# Mutating a minibinder against ferrous iron transport protein A

The starting design was a 70-residue minibinder, modelled with one strand lying alongside a strand of its target, bacterial ferrous iron transport protein A. All structures and binding effects here were computed, and experiments might show something different.

Target sequence: MKIRDMQPGQTGKVTAFTGTDKAYRHKLLRMGLRKGVEFKLVRKAPMGDPVEVEINGSNLTLRKAEADVVDVEVVIGH

Starting design: GPEEEELTLEEALKKYPEFVEEVIKRYGPGIKSIKFVNKDPWYILEDENGKKSTHSVPPDLDELWEKIKQ

A model of the two together, with the target as the first chain:
């Protein structure tokens, strides 16, 4: 699933980079979104662009097109 | 312009009033400084407690960001 499919308050885990845009992939890696990382979806702006996530207490804001290069799963029971 | 530019909130308001007013609306109060990174554009906010957050430029601010790059 994609980050856009999550609801605010859910914890996600990055499972793969499936988008083809290498620049977006590298930007997300520099921001701390890499395979296996857990994050909380803080909010989605109207139309789902941008989205805001929290990793280790730090907030990141991503464009929808940037966020769409990753696949995620919702983590239950943390 | 420079690849990176870090300004206090007051300096940023004077230099880029339209963009910074939108940032304050979304993420204020308590912003101490803003760092503008032009390479792959994002801006970094630091609050009064020293906590940082990193933001891609959202689509509705693209036109204002282009004024900053000049």
């Amino acid at each position: 699933m994609k980050i856009r499919d999550m609801q605010p308050g859910q914890t996600g885990k990055v499972t793969a980079f499936t988008g083809t845009d290498k620049a977006y992939r590298h930007k997300l890696l520099r921001m701390g979104l890499r395979k296996g990382v857990e994050f909380k979806l803080v909010r989605k702006a109207p139309m789902g662009d941008p989205v805001e996530v929290e990793i280790n207490g730090s907030n990141l804001t991503l464009r929808k097109a940037e966020a769409d290069v990753v696949d995620v799963e919702v983590v239950i029971g943390h | 312009g420079p690849e990176e530019e870090e300004l206090t909130l007051e300096e940023a308001l004077k230099k880029y009033p339209e963009f910074v007013e939108e940032v304050i609306k979304r993420y204020g109060p308590g912003i101490k400084s803003i760092k503008f990174v032009n390479k792959d554009p994002w801006y970094i906010l630091e609050d009064e407690n020293g906590k940082k957050s990193t933001h891609s430029v959202p689509p509705d601010l693209d036109e204002l960001w282009e004024k900053i790059k000049q």

Binder Thr54 and Ser56 joined the chains through backbone hydrogen bonds along the target's Asn59–Thr61 stretch. On one side, binder Asp40, Pro41 and Trp42 met a target helix bearing Lys27, Arg30 and Met31. On the other, binder Pro58, Pro59 and Asp62 faced target loops carrying Asp49, Pro50 and Arg63.

## The central strand and adjoining loop

In round 1, Val57→Asp sent predicted affinity far down. The loop valine had only grazed target Arg63, and the variant could not be placed reliably. Aspartate might seem a natural partner for arginine, but a charge is costly to shield from water, which may explain the loss.

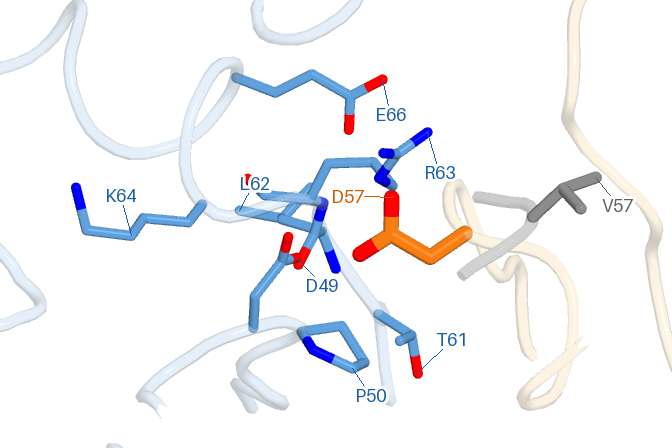
Val57→Asp overlaid on the earlier pose near target Pro50 and Arg63, with the old side chain gray, the new one orange and target residues blue. These views use one predicted model apiece and draw its polar contacts as dashes; the text follows the consensus of the predictions, so the two can differ.

The binder with Thr54→Glu, in round 2, was expected to bind far less avidly than the best design so far, still the start. Threonine had rested against target Met31 while its backbone paired with target Asn59 and Thr61. No dependable complex emerged with glutamate, whose charge probably suited the nonpolar methionine poorly.

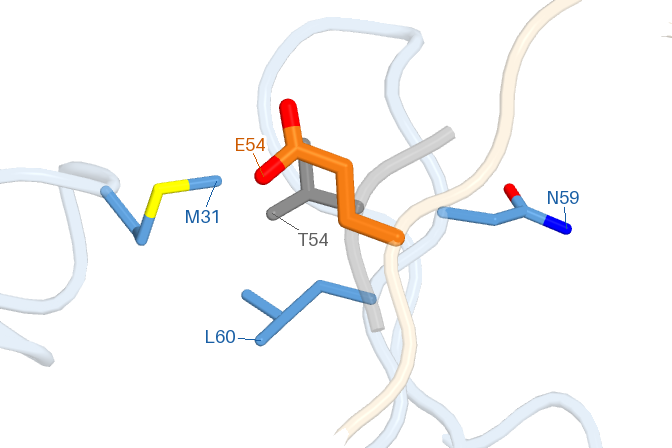
Thr54→Glu beside target Met31, Asn59 and Leu60.

## Around the target helix and along the strand

As a result of Pro41→Gln and His55→Thr in round 3, predicted affinity was lost. Pro41 had made a backbone hydrogen bond to target Lys27, while His55 had touched and hydrogen-bonded to target Thr61. The variant's placement was uncertain, and neither mutation could be blamed alone.

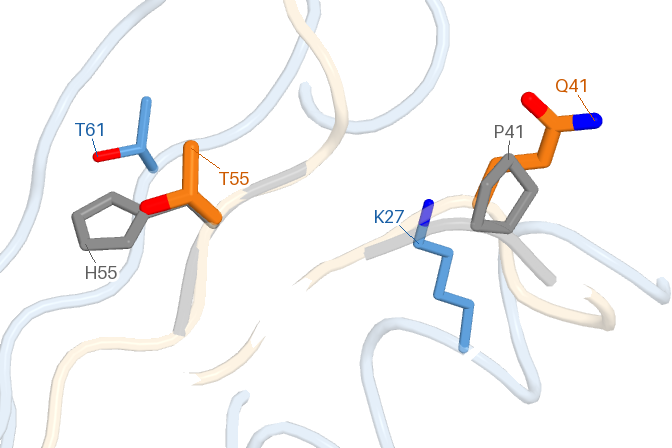
Pro41→Gln and His55→Thr with target Lys27 and Thr61.

Round 4 paired Trp42→Phe with Pro58→Asp, and computed affinity went up, so both were kept. The smaller aromatic ring still lay against target Lys27, Arg30 and Met31, and Asp58 met target Pro50 as proline had. Elsewhere, binder Glu4 gained a salt bridge to target Arg30, while binder Ser56 lost a hydrogen bond to the backbone of target Thr61. The new bridge may have helped, but the mutations' shares could not be separated.

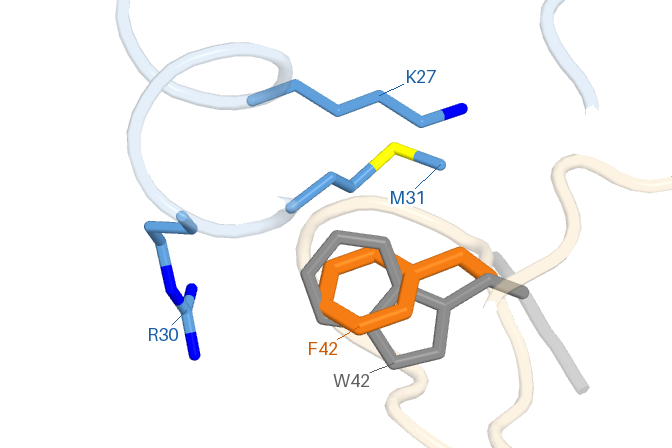
Trp42→Phe against target Lys27, Arg30 and Met31.

With Asn38→Leu and Pro41→Asn, the round 5 binder was predicted to bind more avidly than the best design so far, and replaced it. Loop position 38 had no lasting target contact either way, and Asn41 retained the backbone hydrogen bond to target Lys27. Binder Asp40 stopped packing against that lysine. These contacts did not explain the gain.

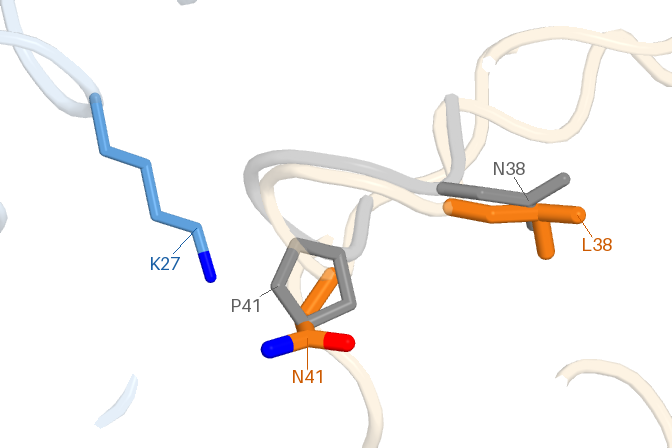
Asn38→Leu and Pro41→Asn with target Lys27.

Through Lys51→Glu in round 6, modelled affinity was lost. The lysine, on the binder's central strand, had hydrogen-bonded to the backbone of target Gly57, whereas glutamate found no stable partner. Lysine can donate a hydrogen bond to a backbone carbonyl and charged glutamate cannot, a likely reason for the decline. Lys51 stayed.

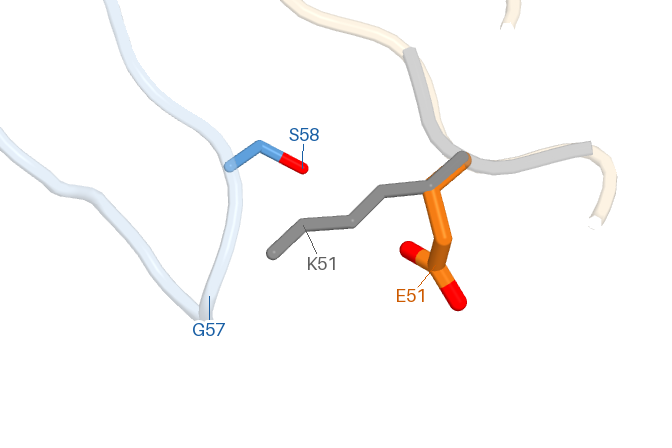
Lys51→Glu near target Gly57 and Ser58.

Round 7 brought Val37→Asp, and predicted affinity rose. Valine, on a neighboring binder strand, had only brushed target Arg30, but aspartate formed a salt bridge with it. Since this mutation came alone, the gain could be assigned to it, most plausibly through the pairing of opposite charges. Asp37 was carried forward.

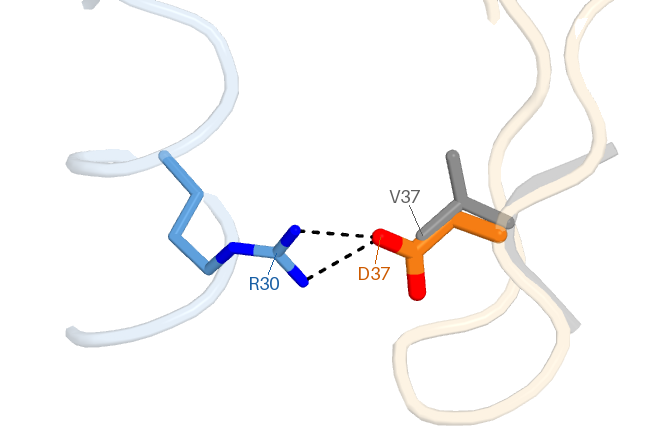
Val37→Asp beside target Arg30.

## The binder's loops, central strand and terminal helix

The binder with Ser56→Asn, in round 8, was expected to bind much less avidly than the best design so far. Serine had hydrogen-bonded to target Lys27 and Glu66, paired its backbone with target Thr61 and nestled against target Leu62. Asparagine yielded no trustworthy arrangement. It too is polar, so its extra bulk was the likelier problem.

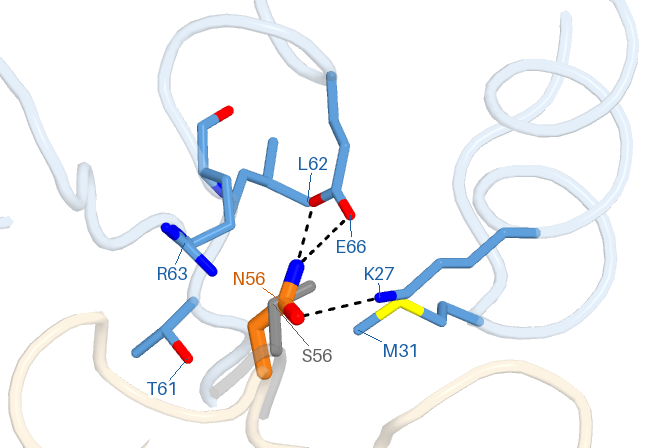
Ser56→Asn among target Lys27, Thr61, Leu62 and Glu66.

As a result of Asp40→Glu and Asp62→Ser in round 9, much predicted affinity was lost. Glu40 kept a backbone hydrogen bond to target Lys27 and lay against that residue and target Arg30, but lacked aspartate's salt bridge to the arginine. Ser62 gave up the bridge to target Arg63.

Binder Ser56 and Asp58 also lost their packing against target Leu62 and Pro50, respectively, and binder Val57 lost a backbone hydrogen bond it had by then formed to target Arg63. Weaker charge pairing on both flanks was a plausible cause.

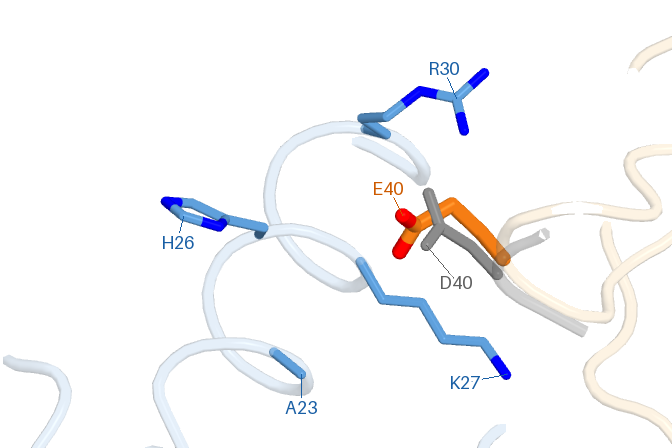
Asp40→Glu near target His26, Lys27 and Arg30.

Round 10 combined Lys51→Asn and His55→Tyr, and computed affinity fell steeply. The shorter Asn51 no longer reached target Gly57. Tyr55 still leaned on target Thr61 but lacked histidine's hydrogen bond, although binder Ser56 gained a backbone hydrogen bond to that threonine. Either lost bond could have mattered.

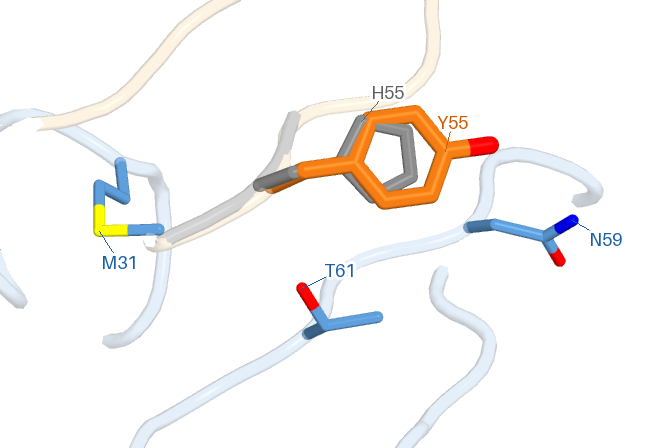
His55→Tyr with target Met31, Asn59 and Thr61.

Carrying Asp37→Asn and Asp58→Pro, the round 11 binder was predicted to bind less avidly than the best design so far. Asparagine, similar in shape to aspartate but neutral, lost the salt bridge to target Arg30, while the restored proline still touched target Pro50. This agreed with a role for charge at position 37, though the proline might also have contributed.

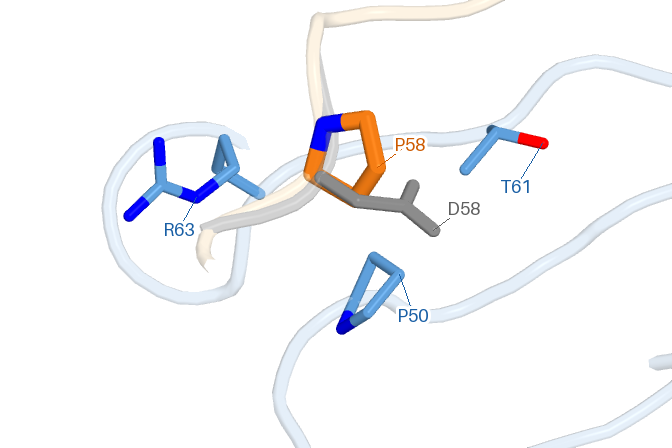
Asp58→Pro near target Pro50, Thr61 and Arg63.

In round 12, Asp62→Leu cost the binder predicted affinity. The aspartate, in the binder's terminal helix, had formed a salt bridge with target Arg63, which leucine scarcely reached. Binder Val57 lost its backbone hydrogen bond to that arginine, while binder Asp40 gained packing against target Arg30. A hydrocarbon side chain apparently could not stand in for the charge.

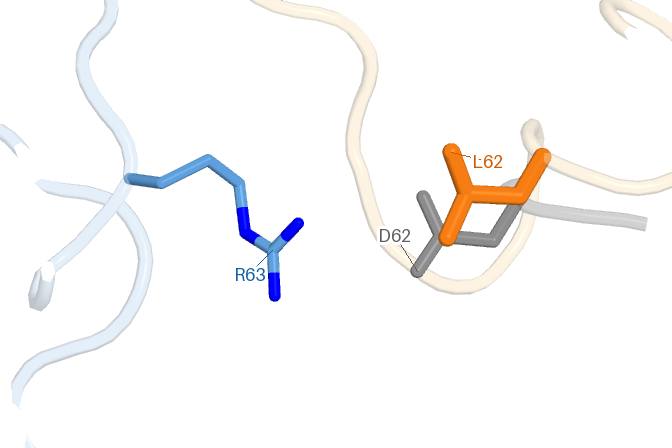
Asp62→Leu beside target Arg63.

Round 13 introduced Ser53→Leu and Ser56→Lys, and modelled affinity dropped sharply. Ser53 had rested against target Asn59, and Ser56 had bonded to target Lys27, Thr61 and Glu66. The variant had no convincing binding position. Crowding at position 56 would fit both this result and round 8, but the leucine's part was unknown.

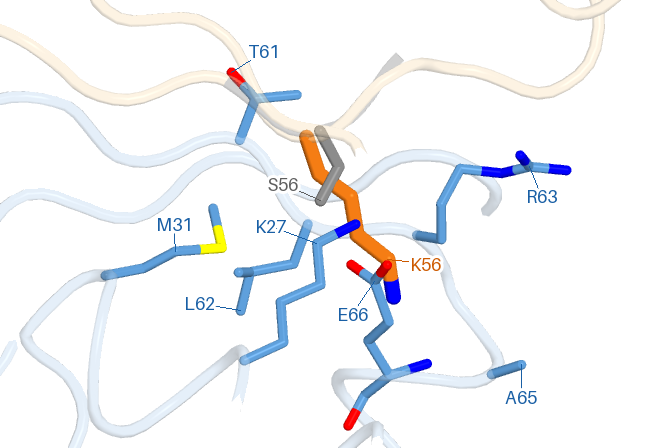
Ser56→Lys overlaid on the earlier pose among target Lys27, Thr61, Leu62 and Glu66.

The binder with Asp62→Tyr, in round 14, was expected to bind less avidly than the best design so far. Tyrosine reduced the salt bridge with target Arg63 to a glancing contact. Binder Asp58 bridged to the arginine instead but left target Pro50. Binder Ser56 lost its packing with target Leu62, and binder Val57 its backbone bond to the arginine. The substitute bridge seemingly did not make up for these losses.

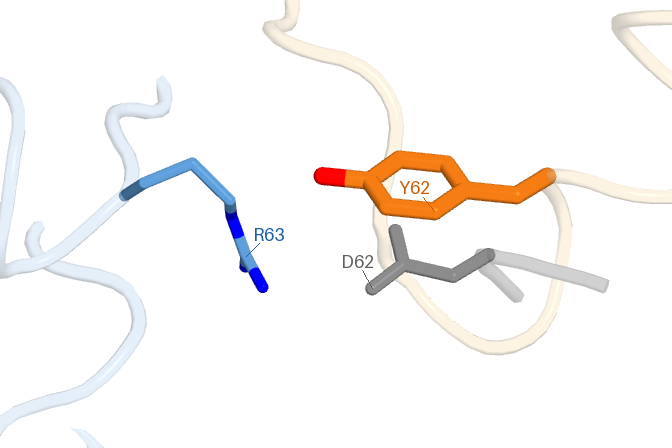
Asp62→Tyr next to target Arg63.

As a result of Ser53→Tyr and Pro59→Asn in round 15, computed affinity was lost. Tyr53 still touched target Asn59. Binder Asn59 kept proline's packing with target Arg63 and added a hydrogen bond to it, but no longer met target Asp49.

Binder Lys51 traded target Gly57 for a salt bridge with target Glu54, and binder Lys52 paired its backbone with target Asn59. Meanwhile, binder Ser56 and Asp58 came away from target Leu62 and Pro50. The lost contacts may have outweighed the new polar ones.

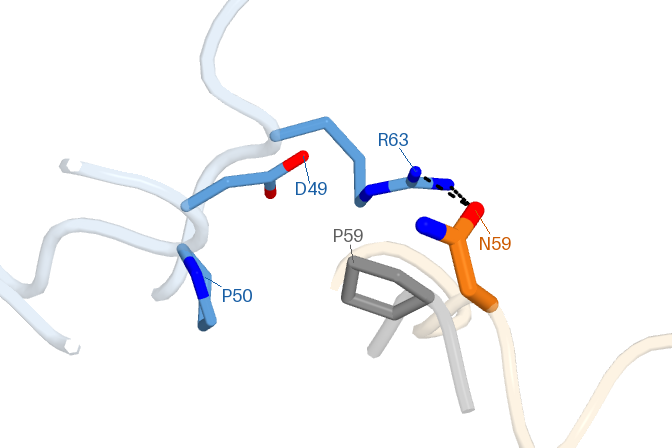
Pro59→Asn with target Asp49, Pro50 and Arg63.

In round 16, Ser53→Leu with Val57→Trp drove predicted affinity far down. Ser53 had contacted target Asn59, and the backbone of Val57 had bonded to target Arg63, but the variant could not be positioned with confidence. Tryptophan may have been too large for the loop site, although Leu53 was never tested alone.

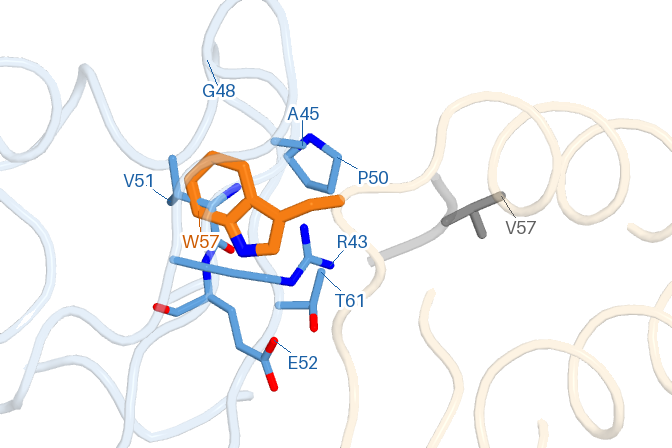
Val57→Trp overlaid on the earlier pose near target Pro50, Val51, Glu52 and Thr61.

With Pro59→His, the round 17 binder was predicted to bind less avidly than the best design so far. Proline, early in the terminal helix, had fitted against target Asp49 and Arg63, whereas histidine only skimmed the arginine. As with asparagine, contact with target Asp49 disappeared, suggesting that the compact, rigid proline suited this spot.

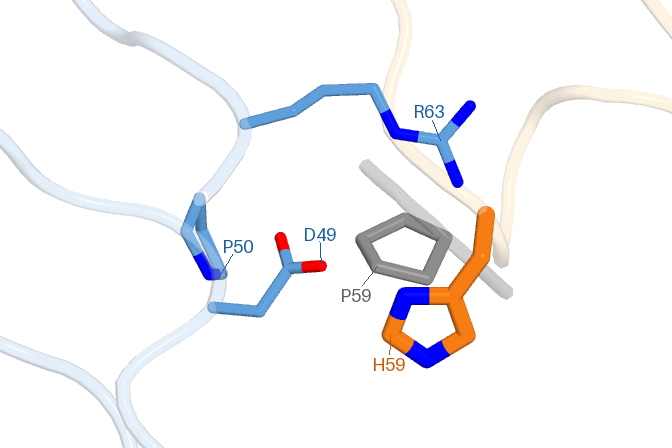
Pro59→His near target Asp49, Pro50 and Arg63.

## The whole interface

The best design overall came from round 7 and carried Val37→Asp, Asn38→Leu, Pro41→Asn, Trp42→Phe and Pro58→Asp. It was predicted to bind far better than the start, with a confidently modelled interface.

Final design: GPEEEELTLEEALKKYPEFVEEVIKRYGPGIKSIKFDLKDNFYILEDENGKKSTHSVDPDLDELWEKIKQ

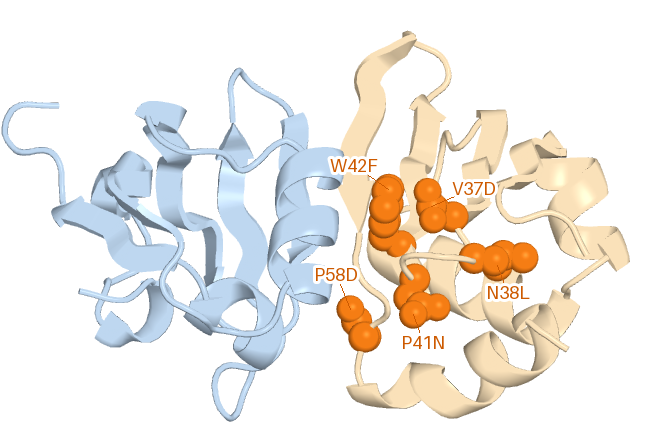
The final complex, with the target pale blue, the binder pale orange and side chains that differ from the start as orange spheres.

At the center, the predictions favored backbone pairing with the target strand, supported by binder Thr54 against target Met31 and Leu60, a small polar Ser56 and a compact nonpolar Val57. They also favored hydrogen-bonding side chains along that strand: binder Lys51 for target Gly57 and, on evidence from paired mutations only, His55 for target Thr61.

On the flanks, they favored acidic side chains facing arginines, with binder Glu4, Asp37 and Asp40 around target Arg30 and binder Asp62 at target Arg63. Single mutations supported this at positions 37 and 62. An aromatic ring at binder position 42 covered the target helix, and proline was preferred at 59. Leu38, Asn41, Phe42 and Asp58 arrived in pairs, so their individual worth remained open.

The predictions argued against negative charge at binder positions 51, 54 and 57, larger side chains at 56 and possibly 57, and replacements that removed the proline ring at 59 or the acid at 62.